User: The target is a bacterial DUF1330 domain-containing protein: MSRTSVDDSSAYDHRMAKGYWVVAYRWVSDPDALAKYGAQAGPVVLAEGGRFVVRGGKATGREHGAAERTVVVEFPSYDAAVAAYESDAYQAAVRILDGVAERDFRIVEGPE

The starting binder is a nanobody: QVQLQESGGGLVQAGGSLRLSCAASGYTLSNLEVAWYRQAPGKEREFVAAIINDALTDYADSVKGRFTISRDNAKNTVYLQMNSLKPEDTAVYYCAALDESGRDVSAYWGQGTQVTVSS

A model of the two together, with the target as the first chain:
């Protein structure tokens, strides 16, 4: 990630909108697999420019929402968030969760 | 800023063994998730092994049964014992620690140690 060519010298004052992973677990049947996934995925997410905004804090369910683990990751842009998810390194980590967790995984654009 | 330092790399014949060390001076590794990655020329960095806590470890399929990750909290060091080395294990090996103790989650990386396995 590079952030320095600053300011293109045009007078335009705008910033890239951020991208977000919004990940709500529906269930987890194997806590050790989740821990292995986290250990492998965490460094990858950070290396791809992600910042954990929410990582498994206290949760309350309403309507169809489950009071289960929830993760929100902020990326420098929507495209960065998509690229991080699709990266080979992240996809290798995701396979750890095959059959042992179900997630409502959304990639969304947010504000600057 | 925290830095990790790998050591123990070198040249070894196929079938041989090496033990890599990952240490941090002035920073405590105990209770952190620590992982080893490796990168061969022209390839992306790939996961090798992790120690998540004293009872839980994980390994890439390509190294299972040959590599063992362990932690010595008294020496503030994580080790990767590499046995039955093969030429395809040739790479720069990096350790990384995931720190969740502060408000932000951070990852710290070492600068790497070269492992070369000759046939």
């Amino acid at each position: 990630m590079s952030r320095t060519s600053v300011d293109d010298s045009s007078a335009y004052d705008h910033r890239m909108a951020k991208g977000y992973w919004v990940v709500a677990y529906r269930w987890v049947s194997d806590p050790d697999a989740l821990a292995k996934y986290g250990a492998q995925a965490g460094p990858v997410v950070l290396a791809e420019g992600g910042r954990f905004v929410v990582r498994g804090g206290k949760a309350t369910g309403r309507e169809h929402g489950a009071a289960e683990r929830t993760v929100v990751v902020e990326f420098p842009s929507y495209d960065a968030a998509v690229a991080a998810y699709e990266s080979d390194a992240y996809q290798a980590a995701v396979r750890i969760l095959d059959g042992v967790a179900e997630r409502d995984f959304r990639i969304v654009e947010g504000p600057e | 800023q925290v830095q990790l330092q790998e050591s123990g790399g070198g040249l070894v014949q196929a079938g041989g063994s090496l033990r890599l060390s990952c240490a941090a001076s002035g920073y405590t590794l105990s209770n952190l998730e620590v992982a080893w990655y490796r990168q061969a020329p022209g390839k992306e960095r790939e996961f090798v092994a992790a120690i998540i806590n004293d009872a839980l470890t994980d390994y890439a399929d390509s190294v299972k049964g040959r590599f063992t990750i362990s932690r010595d909290n008294a020496k503030n060091t994580v080790y990767l014992q590499m046995n039955s080395l093969k030429p395809e294990d040739t790479a720069v090996y990096y350790c990384a620690a995931l720190d969740e103790s502060g408000r932000d989650v951070s990852a710290y990386w070492g600068q790497g140690t070269q492992v070369t396995v000759s046939s």

Where do they meet?

Expert: The site spans helical target residues, including D32, A35, K36, A39, Q40, P43 and L46, and the strand residues F52 and R55. The nanobody's CDR2 loop faces the region around K36, while CDR3 runs across P43 toward the strands. Numbering is sequential along each chain and follows no antibody scheme. Every structure here is a computed model, and every binding outcome is a prediction rather than a measurement.

User: The first step is I52->F with D58->E in CDR2. Binder I52 rests against target K36 and A39, and D58 against K36. What verdict would you give the pair?

Expert: Very unfavourable; predicted binding drops sharply, so the start remains the running best. The variant has no reliable pose. Both side chains grow and may crowd target K36, but neither can be singled out.

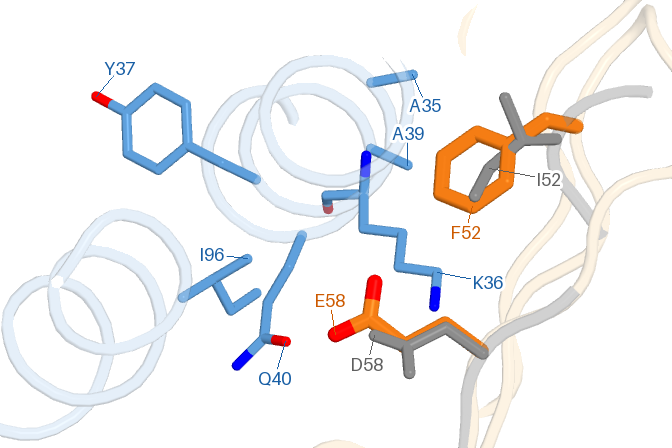
I52->F and D58->E overlaid on the earlier pose, with old side chains gray, new ones orange, and target residues, including K36 and A39, blue. The close-ups each come from a single predicted structure, whose polar contacts are dashed; the text follows the consensus of the predictions, so the two can differ.

User: In CDR3, E100 forms a salt bridge with target R55. Does the E100->Y variant bind less well than the running best?

Expert: Yes, far less well in the prediction, and it cannot be placed with confidence. Tyrosine removes the charge pairing, and in this sequence apparently nothing makes up for it.

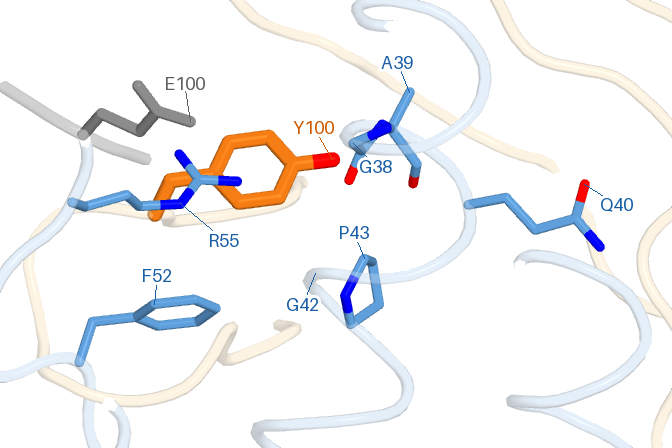
E100->Y overlaid on the earlier pose, with target A39, P43 and R55.

User: A107, also in CDR3, sits against target P43 and L46. Is A107->W expected to be affinity-enhancing or affinity-reducing?

Expert: Expected to be reducing. Tryptophan keeps both contacts and adds target A39 and G42, but binder E33 loses A39, and binder L98 loses G42 and P43. The large ring seems to gain its contacts by displacing its neighbours.

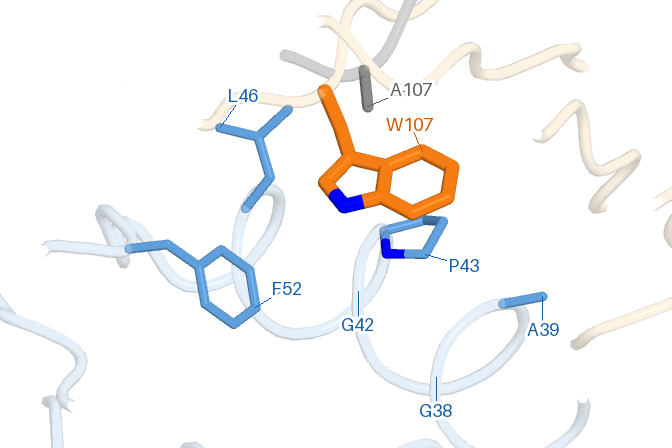
A107->W with target A39, G42, P43 and L46.

User: Could A107->L, replacing that same alanine by target P43 and L46, give the binder a tighter hold?

Expert: Yes, a tighter hold is predicted, and this becomes the running best. L107 lies against target P43. A medium-sized nonpolar side chain plausibly suits the proline ring, though the contacts alone don't explain the gain: position 107 loses target L46, binder Y37 loses its hydrogen bond to the target's Q40 backbone, and binder L98 loses target G42.

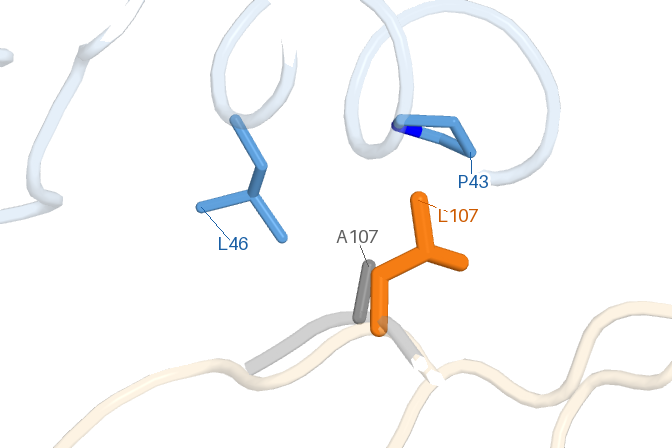
A107->L with target P43 and L46.

User: Binder E100 leans on target R55 and pairs with its charge, while L107 covers target P43. True or false: E100->Q with L107->Y changes binding very little.

Expert: False; modelled binding deteriorates badly, with no dependable pose. The lost charge or the bulkier ring at 107 could be responsible, and this step cannot separate them.

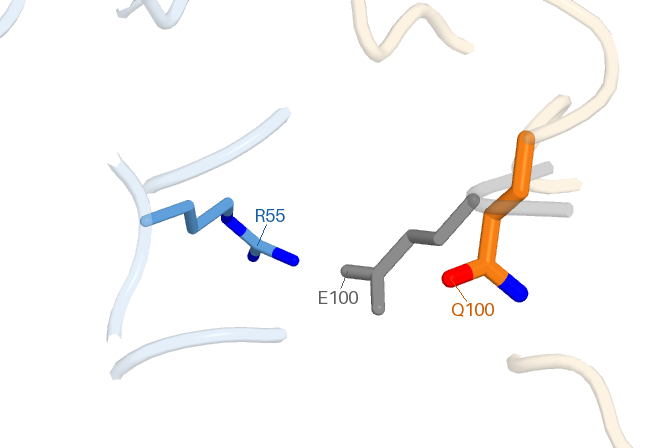
E100->Q overlaid on the earlier pose beside target R55.

User: In CDR3, L98 now only grazes target P43 and L46, and S106 grazes L46. What is your verdict on L98->I with S106->H?

Expert: Unfavourable; computed binding goes down. I98 settles against target P43, while H106 still hardly reaches L46. These contacts offer no clear reason for the decline.

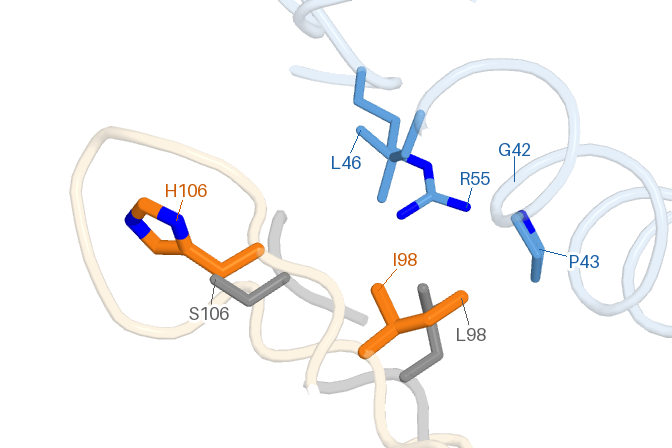
L98->I and S106->H with target P43 and L46.

User: L56 in CDR2 lies against target D32 and K36. Does the L56->V variant bind less well than the running best?

Expert: Yes, it is predicted to bind much less well. Valine keeps target K36 but loses D32. It is one carbon shorter and branches closer to the backbone, so it probably cannot span both helix residues.

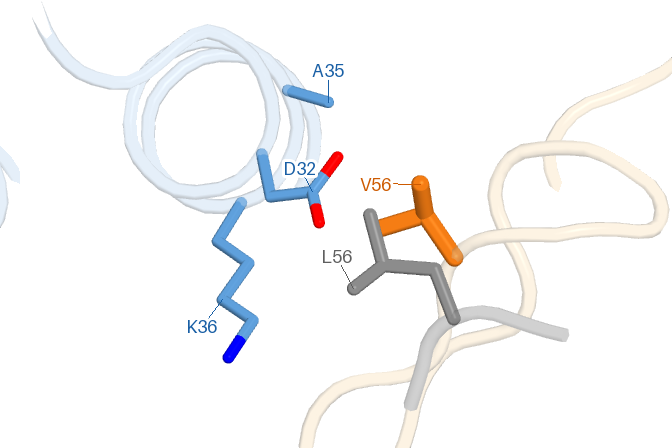
L56->V with target D32, A35 and K36.

User: Now L56->V comes with L107->M, replacing the leucine on target D32 and K36 and the one on P43. Should that enhance or reduce affinity?

Expert: It is expected to reduce it greatly. No trustworthy pose emerges. L56->V does comparable harm alone, so this says little about methionine at 107.

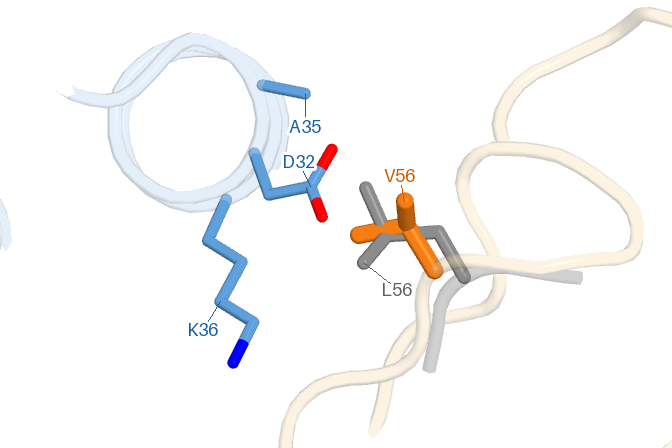
L56->V near target D32, A35 and K36.

User: Could E100->R with S106->I tighten the hold? Binder E100 has the salt bridge to target R55, and S106 just brushes target L46.

Expert: No, the modelled hold is far looser, and the binder's placement is uncertain. Arginine would put a positive charge beside target R55, making repulsion a reasonable suspect, although I106 may contribute.

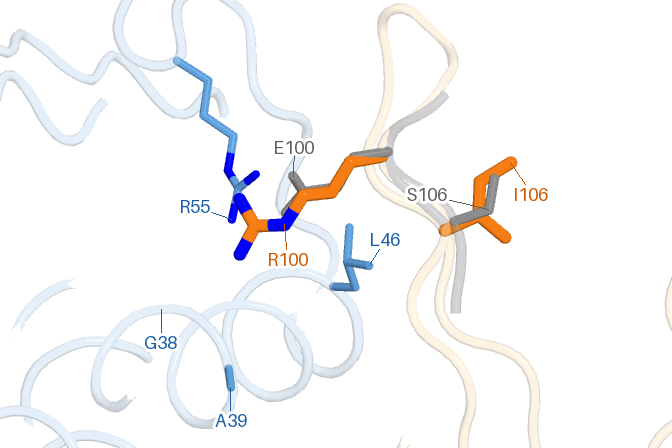
E100->R and S106->I overlaid on the earlier pose, with target L46 and R55.

User: Binder D58 contacts target K36, and E100 pairs with target R55. True or false: D58->L with E100->T makes little difference to binding.

Expert: False; predicted binding deteriorates severely, leaving no reliable contacts to inspect. Each mutation removes an acid next to a basic target residue, so weaker charge complementarity is a possible cause.

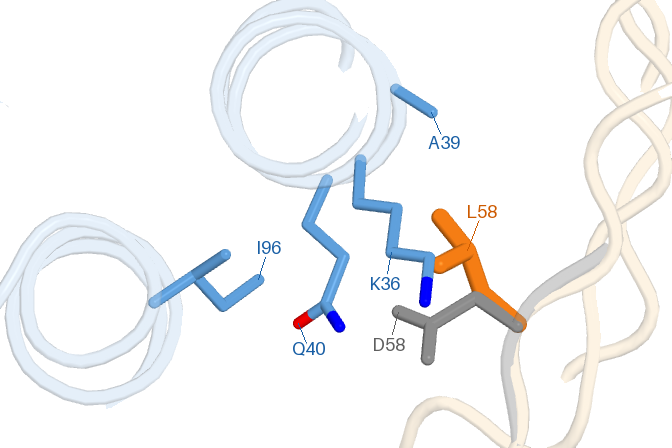
D58->L overlaid on the earlier pose, with target K36, A39 and Q40.

User: In CDR3, V105 rests on target F52, and S106 skims target L46. How would you judge V105->F with S106->Y?

Expert: Unfavourable; binding is predicted to fall. F105 touches target F52 and R55, while Y106 remains at the fringe of L46. Binder E100 loses its packing against R55, which suggests that the added bulk competes for space around the arginine.

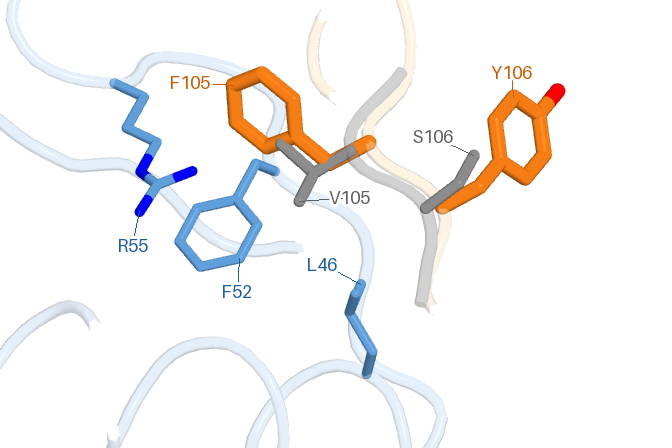
V105->F and S106->Y with target L46, F52 and R55.

User: E100->Y comes up again, now with L107 present, replacing the glutamate that lies along target R55 and pairs with it. Does this variant bind less well than the running best?

Expert: Yes, far less well by prediction, again without a settled pose. Leucine at 107 does not appear to offset the exchange.

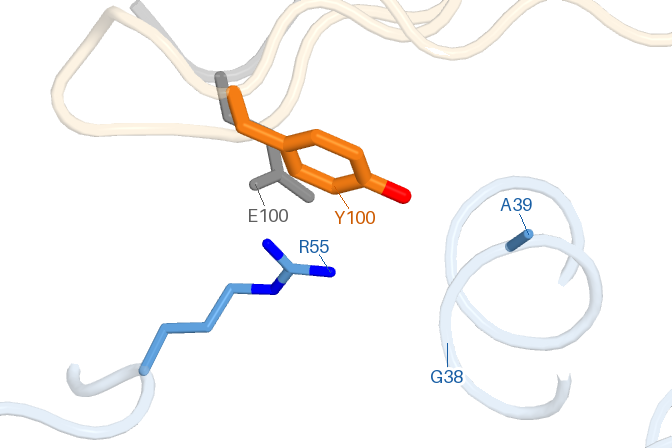
E100->Y overlaid on the earlier pose, with target G38, A39 and R55.

User: Is E100->F, at that same partner of target R55, expected to be affinity-enhancing or affinity-reducing?

Expert: Expected to be strongly reducing, with no convincing pose. Phenylalanine is tyrosine without the hydroxyl, so the likely trouble in this background is trading the acid for an aromatic ring.

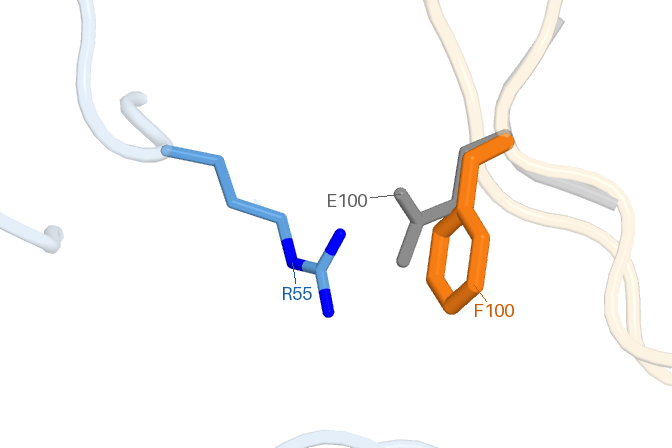
E100->F overlaid on the earlier pose beside target R55.

User: N53 in CDR2 has no steady target contact, and E100 still pairs with target R55. Could N53->T with E100->Y give a tighter hold?

Expert: Yes, the predicted hold is tighter, and both mutations join L107 in the running best. Y100 lies against target R55, as aromatic rings often do with arginine, while T53 makes no lasting contact. Since E100->Y alone fares so poorly in the same background, N53->T makes the difference. It may alter how the loops sit, but the contacts don't show how, and its effect without Y100 is not isolated.

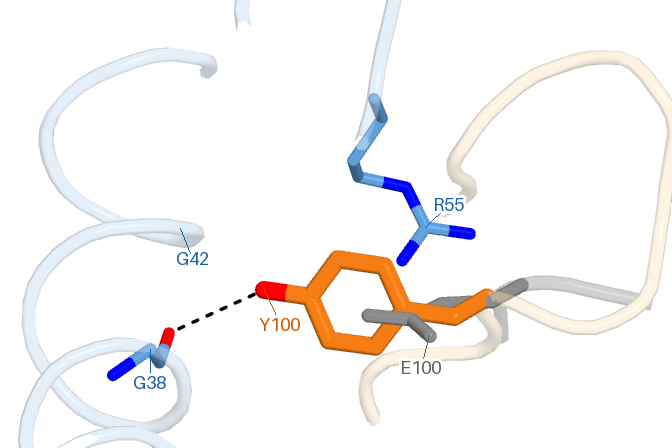
E100->Y with target G38, G42 and R55.

User: Binder L56 spans target D32 and K36, and Y100 rests on target R55. True or false: compared with the running best, L56->R with Y100->W changes binding very little.

Expert: False; computed binding deteriorates greatly, and the pose is unresolved. R56 might be repelled by target K36, or tryptophan might be too large beside target R55.

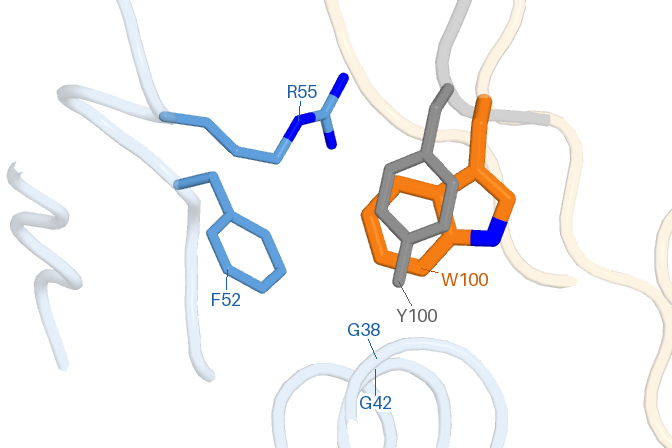
Y100->W with target G38, G42, F52 and R55.

User: T57 in CDR2 only brushes target K36, as S106 does target L46. What verdict would you give T57->W with S106->T?

Expert: Very unfavourable; predicted binding goes far down, with no credible pose. Such marginal contacts don't account for so large a loss. One possibility is that the mutations disturb the shape of their loops.

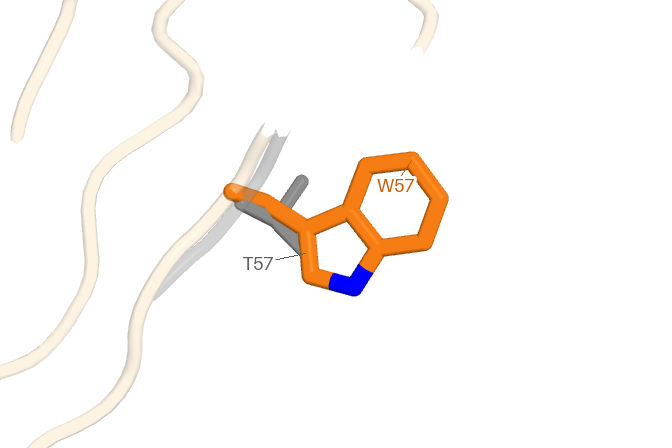
T57->W overlaid on the earlier pose, with no target residue close enough to draw.

User: Binder I52 now nestles against target A35, K36 and A39. Does the I52->D variant bind less well than the running best?

Expert: Yes, it is predicted to bind far less well, and its position is uncertain. Two alanines and the hydrocarbon stem of a lysine make a largely nonpolar patch. Aspartate would probably cover it poorly and pay a cost for shedding water, despite the lysine's positive tip.

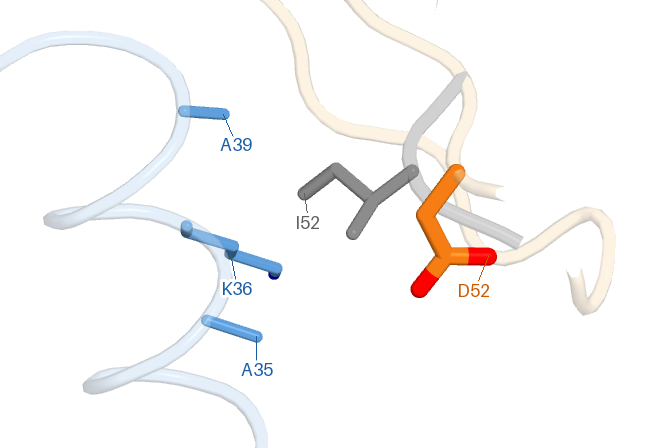
I52->D overlaid on the earlier pose, with target A35, K36 and A39.

User: In CDR3, Y100 lies on target R55, and R103 has no consistent target contact. Is Y100->Q with R103->E expected to enhance or reduce affinity?

Expert: Expected to enhance it, and both mutations enter the running best. Binder Q100 and G102 now make backbone hydrogen bonds to target R55, which E103 lightly touches. Reversing the charge at 103 may make the loop more welcoming to that arginine, and losing the ring may let the backbone approach, but neither mutation can take the credit alone.

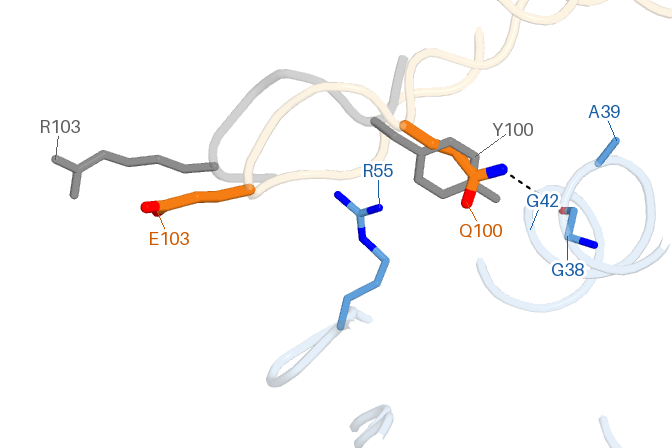
Y100->Q and R103->E with target G38, A39, G42 and R55.

User: Binder D58 sits against target K36, and L98 against target P43. Could D58->L with L98->V tighten the hold?

Expert: No, a much looser hold is predicted, with no reliable pose. Removing the acid near target K36 and shortening the side chain over P43 could each contribute.

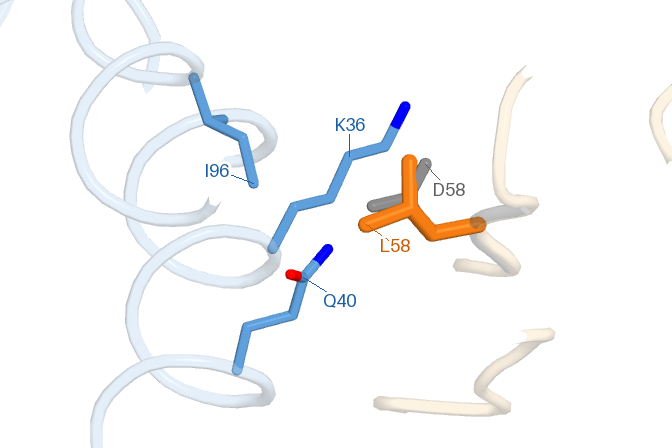
D58->L overlaid on the earlier pose, with target K36, Q40 and I96.

User: Which design ranks best overall?

Expert: The one carrying N53->T, E100->Q, R103->E and A107->L. Its predicted binding is far better than the start's, and its interface is modelled with confidence.

Its sequence is: QVQLQESGGGLVQAGGSLRLSCAASGYTLSNLEVAWYRQAPGKEREFVAAIITDALTDYADSVKGRFTISRDNAKNTVYLQMNSLKPEDTAVYYCAALDQSGEDVSLYWGQGTQVTVSS

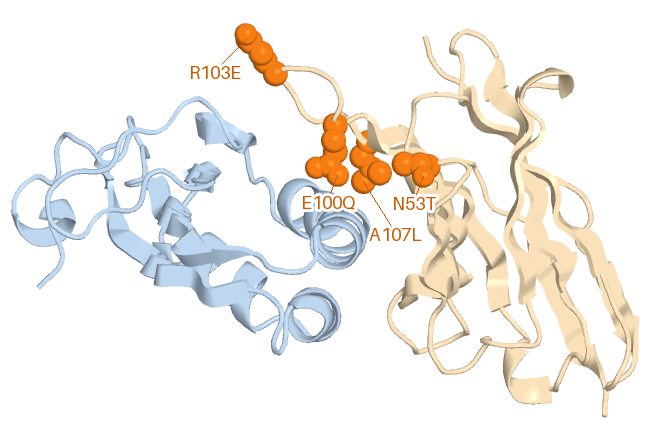
The whole final complex, with the target pale blue, the binder pale orange and the side chains that differ from the start as orange spheres.

User: What does this target want from a binder?

Expert: Along the target's helical face, the predictions favour medium-sized nonpolar side chains: binder I52 on A35, K36 and A39, binder L56 reaching D32, and binder L98 and L107 on P43. Binder D58 sits by target K36, though its replacements all come paired with other mutations. Framework F47 rests on target Q40, and framework E44 lies near the like-charged target D88, but neither is varied.

On the strands, they favour binder V105 against target F52 and R55, and a CDR3 loop that engages R55. A salt bridge, an aromatic ring or backbone hydrogen bonds can each serve, depending on the surrounding sequence. The best-ranked arrangement uses Q100 and G102, with T53 and E103 present, so position 100 should be judged together with residues that hardly touch the target.

The predictions argue against aspartate at binder position 52, shortening 56 to valine and placing tryptophan at 107. Less directly, they discourage a positive charge at 100 and extra bulk at 105 and 106. A larger side chain may touch more of the target and still lower predicted binding when its neighbours lose their contacts.